The target is a DUF1810 domain-containing protein from Aliikangiella.

Target sequence: MKSSNKDYNLERFKIAQDKCYHKVKAELSTERKLTHWMWYIFPQVYGLGQSATAQFYSIKSLPEANAYWRDPLLAGRLKECCQLLIDARETNITKIMGSPDDLKLCSSMTLFDHVIDNNSVFKLVLEKYYNASADPLTLEKIASWNAASE

Starting nanobody, numbered sequentially along its chain: QVQLQESGGGLVQPGGSLRLSCAASGFTLSKYLMGWFRQAPGKEREFVAASYGFGGITNYADSVKGRFTISTDNAKNTVYLQMNSLNSGDTAVYYCAAKKREGHQDISDFPGEYWGQGTQVTVSS

This is the structural model for those sequences.
Amino acid sequence: MKSSNKDYNLERFKIAQDKCYHKVKAELSTERKLTHWMWYIFPQVYGLGQSATAQFYSIKSLPEANAYWRDPLLAGRLKECCQLLIDARETNITKIMGSPDDLKLCSSMTLFDHVIDNNSVFKLVLEKYYNASADPLTLEKIASWNAASE
Amino acid sequence: QVQLQESGGGLVQPGGSLRLSCAASGFTLSKYLMGWFRQAPGKEREFVAASYGFGGITNYADSVKGRFTISTDNAKNTVYLQMNSLNSGDTAVYYCAAKKREGHQDISDFPGEYWGQGTQVTVSS
């Protein structure tokens, strides 16, 4: 309930997720993404997607990513989705997510792994599907957030 | 300056194998889409395989799935194409291609921006 000293409009994620979350869980559980929910289930840094939808759901700062993770509903859903991917029998993420959603997932896990201390569920997803590699463009965008403030 | 140099082509018998290499300079592989295309005489250039340059994410043309493997070695800044179970339909000039990754580009929609000179692969009985 209580927000920080800045409003990031986290409600935009909850509104979108509330419409389809049962479908998201079903698709991840059957290891095949069939519908369009990538942007608001696995948020990514601003600047990697060009569509209005990608920009609307993008994360624009480290404080915003922290606020997302501190929200009990959003964090709980993100953990659950990550755990479904960790538990999947399929090891080829492209067969689960398709392209370019396989890349979008890597970007999202890279962002949230950066925000969370060691032993994060996000690092486990990167290890399983991406050879423990982080998305270089996501790291570059995060670094530019700090450089721009200086 | 971006440069791509293919090697490893040659003459091979049906059922044989070849490994193509593409040495890249002037950029970091992990920030590029990397791919292989081929062109047989009288045919249009066609997609063979692509990789994001990191994370092991790849895509293949249906005609080569299960027979060809694209891989990268970021320490050597080199992309490989391992070609197994070759047949006469694989005879072509093979080109390495690269495009700088600007975001969430679909790996299957890889237009290529930079191109190598090509290396000839000939499968003969």

All structures and outcomes described here were computed, and none was measured.

The first trial changed Ser30 to Gly and Lys31 to Thr in the binder's CDR1, and computed binding went up. Lys31 had formed a salt bridge with target Glu140, whereas the shorter threonine rested against target Leu137. Position 30 only grazed target Pro136 in either form, and binder Ile107 lost a backbone hydrogen bond to target Ser99. The effects of the two mutations could not be separated, and both passed into the current lead.

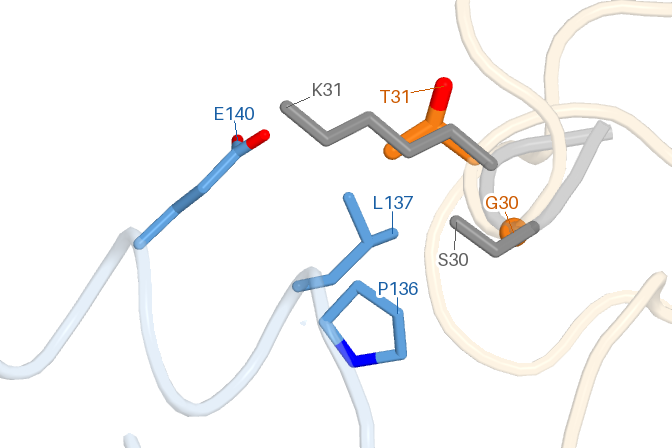
Lys31 to Thr and Ser30 to Gly near target Pro136, Leu137 and Glu140, with old side chains gray, new ones orange and target residues blue. In every panel, a dashed line is a polar contact in that particular model; a bond that most other predictions lack is treated as absent in the text.

In the second trial, Arg101 to Lys in CDR3 scored far below the current lead. Arginine had paired with target Asp135 while lying against target Leu103 and Leu137. Lysine kept only the Leu137 contact, and binder Phe54 and Asp106 also lost some of their earlier packing. Positive charge alone was apparently insufficient without the reach and flat shape of the guanidinium group.

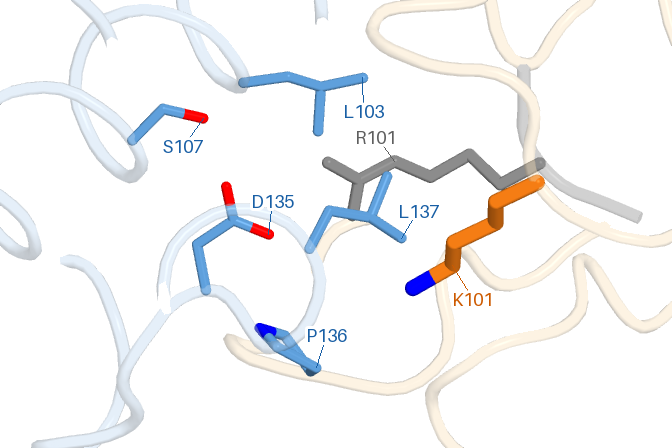
Arg101 to Lys beside target Leu103, Asp135 and Leu137.

The third trial, His104 to Thr in CDR3, was predicted to impair binding severely. Threonine preserved the backbone hydrogen bond with target Leu48 and the packing against target Leu48, Leu103 and Lys104. It lost histidine's hydrogen bonds to target Gln44 and Ser107, probably because it was too short to reach them.

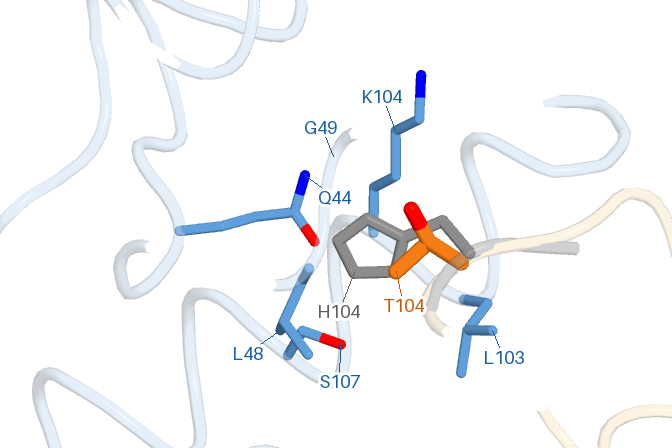
His104 to Thr among target Gln44, Leu48 and Ser107.

With Gly30 to Trp in the fourth trial, predicted affinity decreased. The indole settled against target Pro136, which glycine had only skimmed, but binder Phe54 lost contact with target Ala134, and binder Asp106 with target Pro100. Bulk in CDR1 may have disturbed the seating of the other loops.

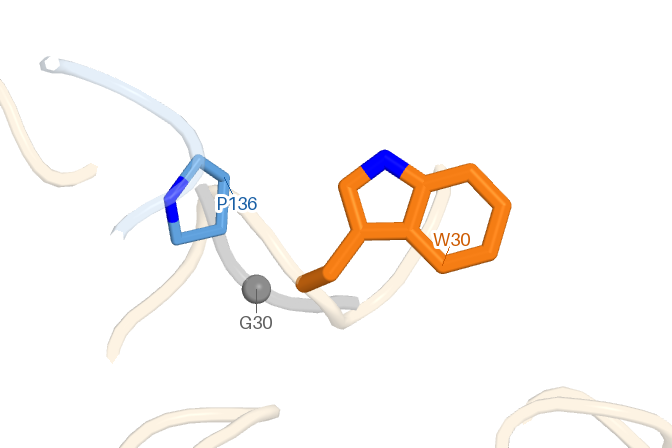
Gly30 to Trp next to target Pro136.

The fifth trial combined Gly55 to Arg in CDR2 with Gly103 to Met and Asp106 to Ser in CDR3, and computed binding fell sharply. Gly55 had lain near target Tyr130 and Asn131, Gly103 near target Leu48, and Asp106 had hydrogen-bonded to target Ser99. The variant could not be placed reliably on the target, so crowding at the former glycines remained a conjecture.

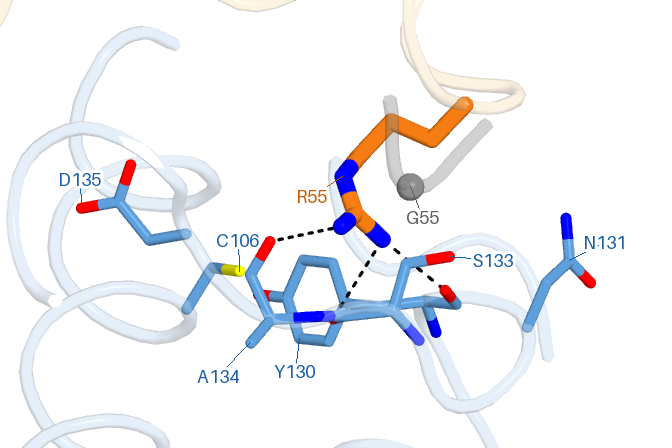
Gly55 to Arg with target Tyr130, Asn131 and Ser133.

Gly103 to Tyr, alone in the sixth trial, was predicted to destabilize the complex greatly. Where glycine had made only glancing contact, tyrosine leaned on target Leu48 and Gln50 and hydrogen-bonded to the latter. However, binder His104 stopped packing against target Gln44, as did binder Asp106 against target Pro100. The loop may need the small size or backbone freedom of glycine to position these neighbors.

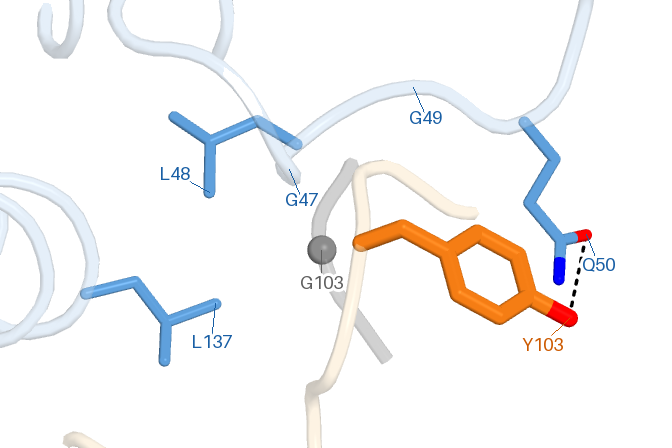
Gly103 to Tyr beside target Leu48 and Gln50.

The seventh trial introduced Tyr52 to Trp and Phe54 to Ile in CDR2, together with Gly103 to Ile, and scored far below the current lead. Tryptophan retained tyrosine's contact with target Leu103. Phe54 had spread across target Leu103, Ala134, Asp135 and Pro136, but its replacement met only target Cys106. Although binder Ile103 gained a backbone hydrogen bond with target Leu48, the adjacent His104 lost hold of target Gln44. Either loop could have accounted for the decline.

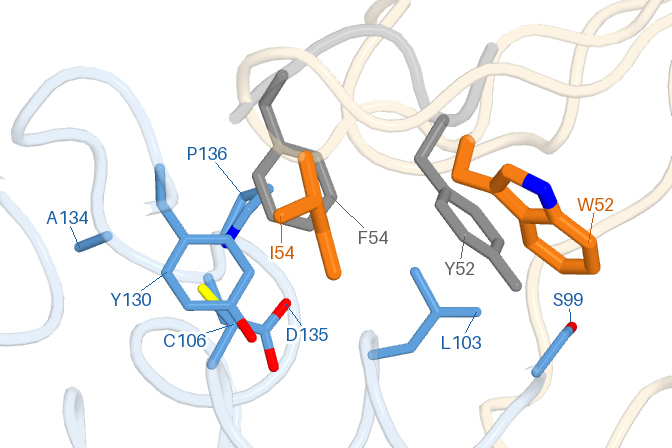
Phe54 to Ile and Tyr52 to Trp around target Leu103, Cys106 and Pro136.

In the eighth trial, Asp106 to Arg was predicted to improve binding. Aspartate had touched target Ser99 and Pro100 and hydrogen-bonded to the serine. Arginine stayed against Pro100 and bonded to the backbone of Ser99. A long hydrogen-bond donor may suit this target loop, although such similar contacts did not fully explain the gain. Arg106 joined Gly30 and Thr31 in the current lead.

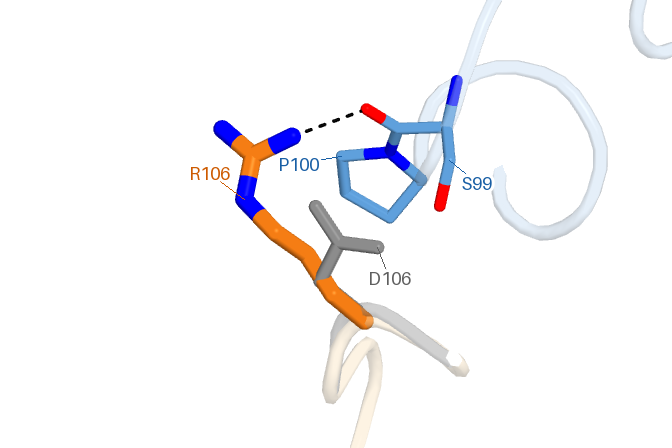
Asp106 to Arg at target Ser99 and Pro100.

The ninth trial changed Phe54 to Val, Gly56 to Tyr and His104 to Trp, and predicted affinity decreased steeply. Valine touched target Leu103 and Cys106 but abandoned the stretch from Ala134 to Pro136. Tryptophan packed broadly yet lacked the hydrogen bonds to target Gln44 and Ser107. A new bond from binder Tyr56 to target Asn131 evidently did not offset the combined losses.

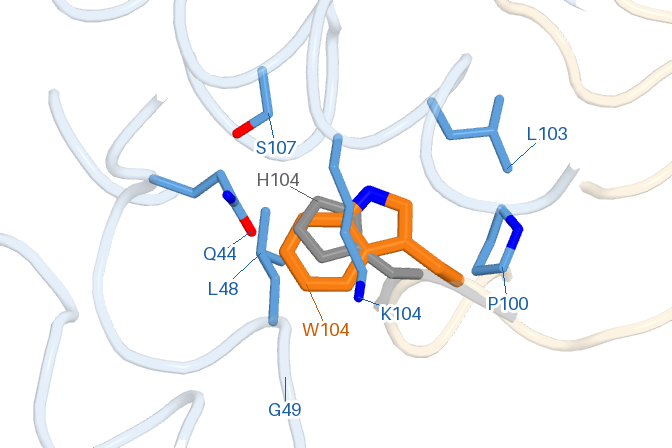
His104 to Trp among target Gln44, Leu48, Pro100 and Ser107.

Thr31 to Ile and Ile57 to Asn made up the tenth trial, in which computed binding went down markedly. In CDR2, Ile57 had rested on target Asp102, Leu103 and Tyr130, and asparagine replaced that packing with a hydrogen bond to Asp102. Binder position 31 shifted from target Leu137 to Pro136, while binder Phe54 lost part of its footing. Reduced nonpolar coverage was a plausible cause, though neither mutation was tested alone.

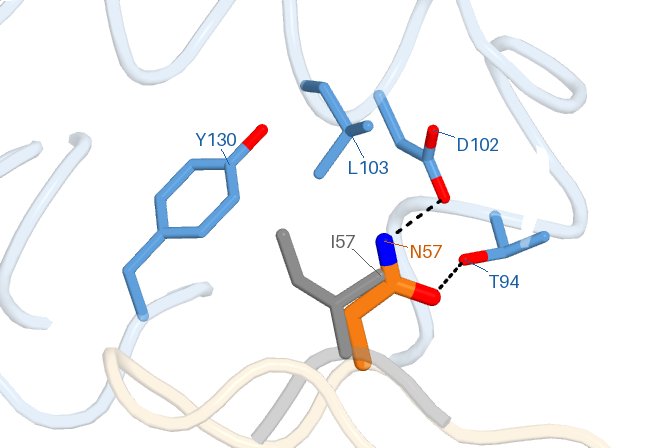
Ile57 to Asn near target Asp102, Leu103 and Tyr130.

The eleventh trial applied Arg101 to Lys with Arg106 now present, and the variant scored far below the current lead. As before, lysine kept the contact with target Leu137 but lost target Leu103 and the salt bridge to target Asp135. The same result in a second background strengthened the case for arginine's particular geometry.

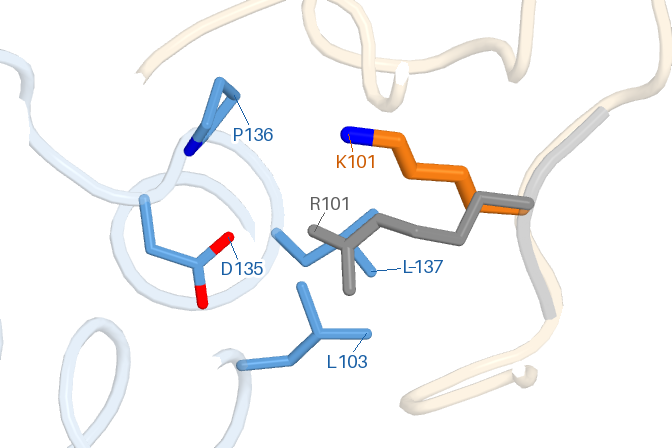
Arg101 to Lys with target Leu103, Asp135 and Leu137.

The twelfth trial, comprising Tyr52 to Arg, Gly103 to Asn and Arg106 to His, was predicted to impair binding greatly. It replaced the ring lying on target Leu103, the CDR3 glycine, and the side chain bonded to target Ser99. No dependable binding arrangement emerged, so there were no new contacts to interpret.

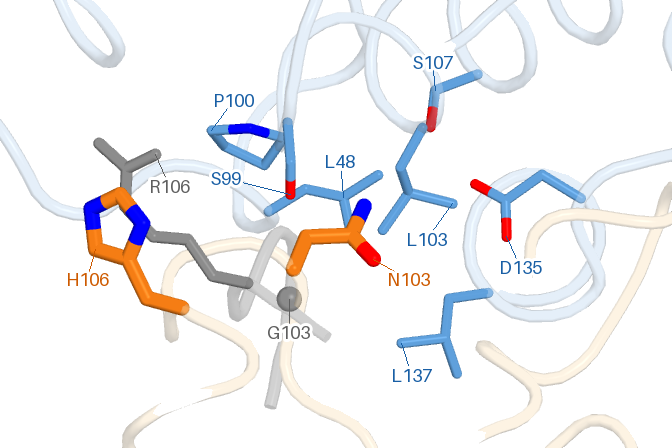
Gly103 to Asn and Arg106 to His, laid onto the earlier design's pose, near target Leu48, Ser99 and Pro100.

The thirteenth trial changed Gly30 to Ser, His104 to Tyr and Ile107 to Leu, and was predicted to stabilize the complex. Tyrosine kept the hydrogen bonds to target Gln44 and Ser107 and extended the packing to target Gly49, Pro100 and Ser107, though the backbone bond with target Leu48 disappeared. Elsewhere, binder Thr31 gained target Pro136 and binder Phe54 gained target Cys106. The binder's restored Ser30 remained peripheral and its Leu107 made no lasting contact, which made Tyr104 the likeliest contributor without proving it. All three mutations entered the current lead.

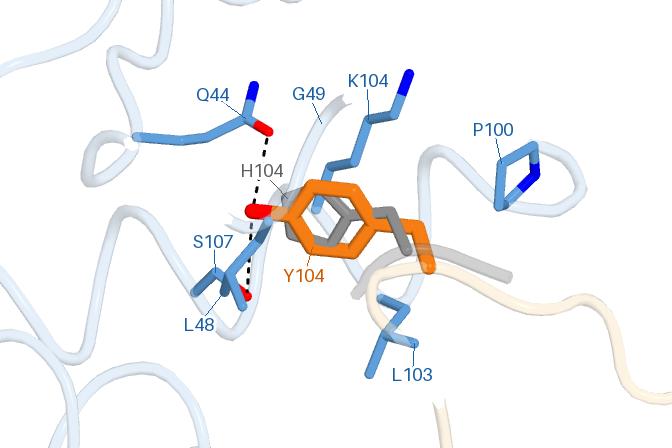
His104 to Tyr among target Gln44, Gly49, Pro100 and Ser107.

After Tyr52 to Trp, Phe54 to Val and Gly55 to Val in the fourteenth trial, predicted affinity dropped substantially. Trp52 still met target Leu103, and Val55 reached target Cys106 and Tyr130. Val54 gained a backbone hydrogen bond to target Ser133 but kept only Pro136 of the target surface that phenylalanine had covered. Binder Arg101 also slipped off target Leu103. The small branched residues seemed a poor substitute for the ring.

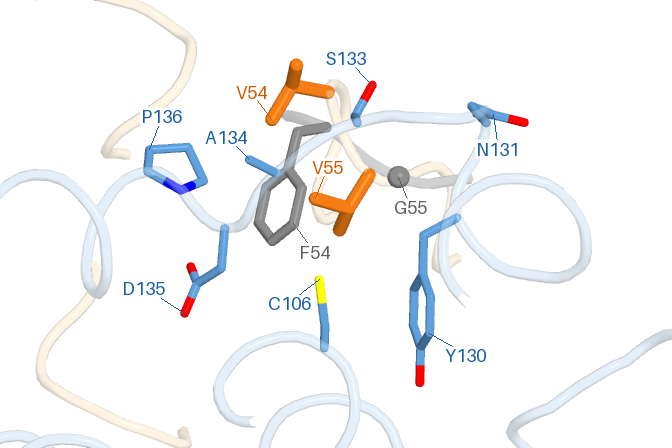
Phe54 to Val and Gly55 to Val beside target Cys106, Tyr130, Ser133 and Pro136.

In the fifteenth trial, Tyr52 to Val, Ile57 to Val and Arg106 to Ser sent computed binding far down. Both valines still touched target Leu103, but position 57 lost target Asp102 and the serine lost target Pro100. Binder Phe54 and Arg101 also parted from target Leu103, suggesting that shortening several side chains loosened the wider interface.

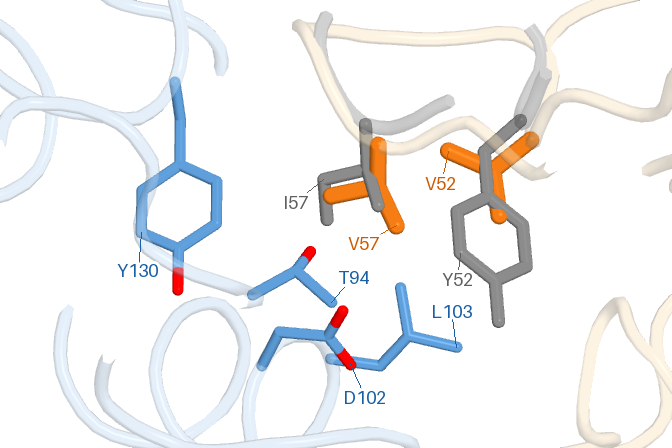
Ile57 to Val and Tyr52 to Val near target Asp102, Leu103 and Tyr130.

The sixteenth trial, Phe54 to Pro, was predicted to destabilize the complex severely. Proline touched only target Pro136, leaving target Leu103, Cys106, Ala134 and Asp135, and binder Thr31, Arg101 and Arg106 all lost packing too. This mutation isolated the importance of position 54, although proline's backbone constraint may have added to the cost of removing the aromatic ring.

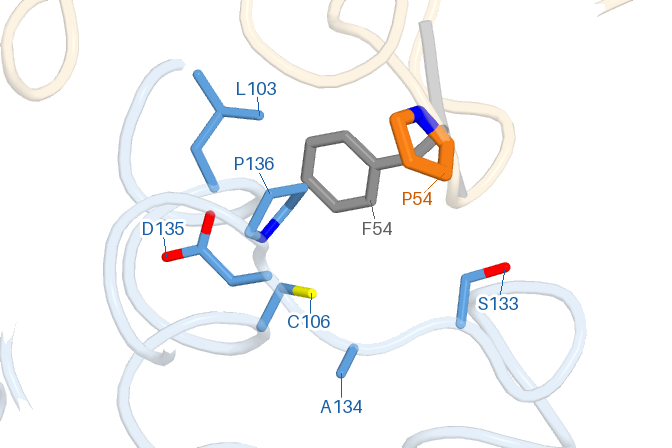
Phe54 to Pro with target Leu103, Cys106 and Pro136.

The seventeenth trial combined Phe54 to Leu, Tyr104 to Phe and Arg106 to Tyr, and it scored far below the current lead. Leu54 held only target Pro136, and position 106 moved from target Pro100 to Ser99. Phe104 reproduced tyrosine's packing but, lacking the hydroxyl, could not hydrogen-bond to target Gln44 or Ser107. Both the missing hydroxyl and the smaller footprint at position 54 may have mattered.

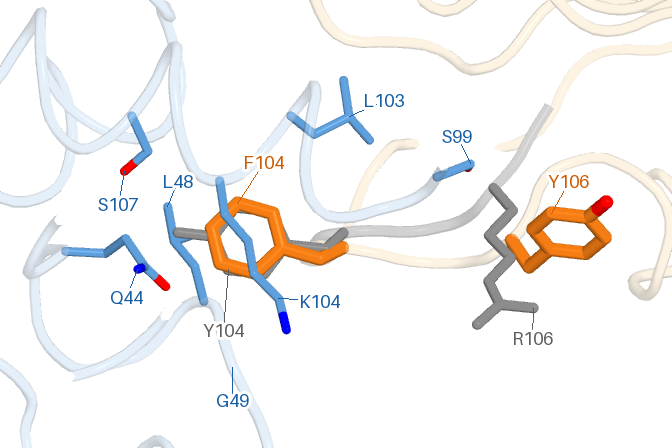
Tyr104 to Phe and Arg106 to Tyr near target Gln44, Ser99 and Ser107.

The best design overall came from the thirteenth trial. It carried Lys31 to Thr, His104 to Tyr, Asp106 to Arg and Ile107 to Leu, scored far above the starting nanobody, and had a confidently predicted interface.

Final sequence: QVQLQESGGGLVQPGGSLRLSCAASGFTLSTYLMGWFRQAPGKEREFVAASYGFGGITNYADSVKGRFTISTDNAKNTVYLQMNSLNSGDTAVYYCAAKKREGYQRLSDFPGEYWGQGTQVTVSS

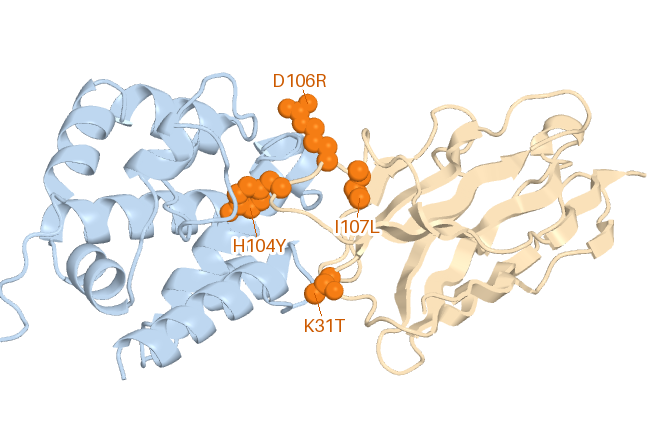
The whole final complex, with the target pale blue, the binder pale orange and side chains that differ from the start as orange spheres.

The predictions favored a binder that surrounded the target's helical Leu103 and reached the loops nearby, chiefly through binder positions 54, 101 and 104. They favored phenylalanine at 54 to span from that helix to target Pro136, and arginine at 101 to combine packing with a salt bridge to target Asp135. At 104 they favored a ring able to hydrogen-bond to target Gln44 and Ser107, either histidine or, as in the best design, tyrosine. Arginine was preferred to aspartate at binder position 106, while the binder's Thr31, Tyr52 and Ile57 supplied supporting packing whose value was tested only in combinations. The changes to avoid were nonaromatic residues at 54, lysine at 101, loss of the side-chain hydrogen bonds at 104, tryptophan at 30, and replacement of Gly103 or, less certainly, Gly55 and Gly56. New contacts at the margins did not rescue computed binding when the central ones were disturbed.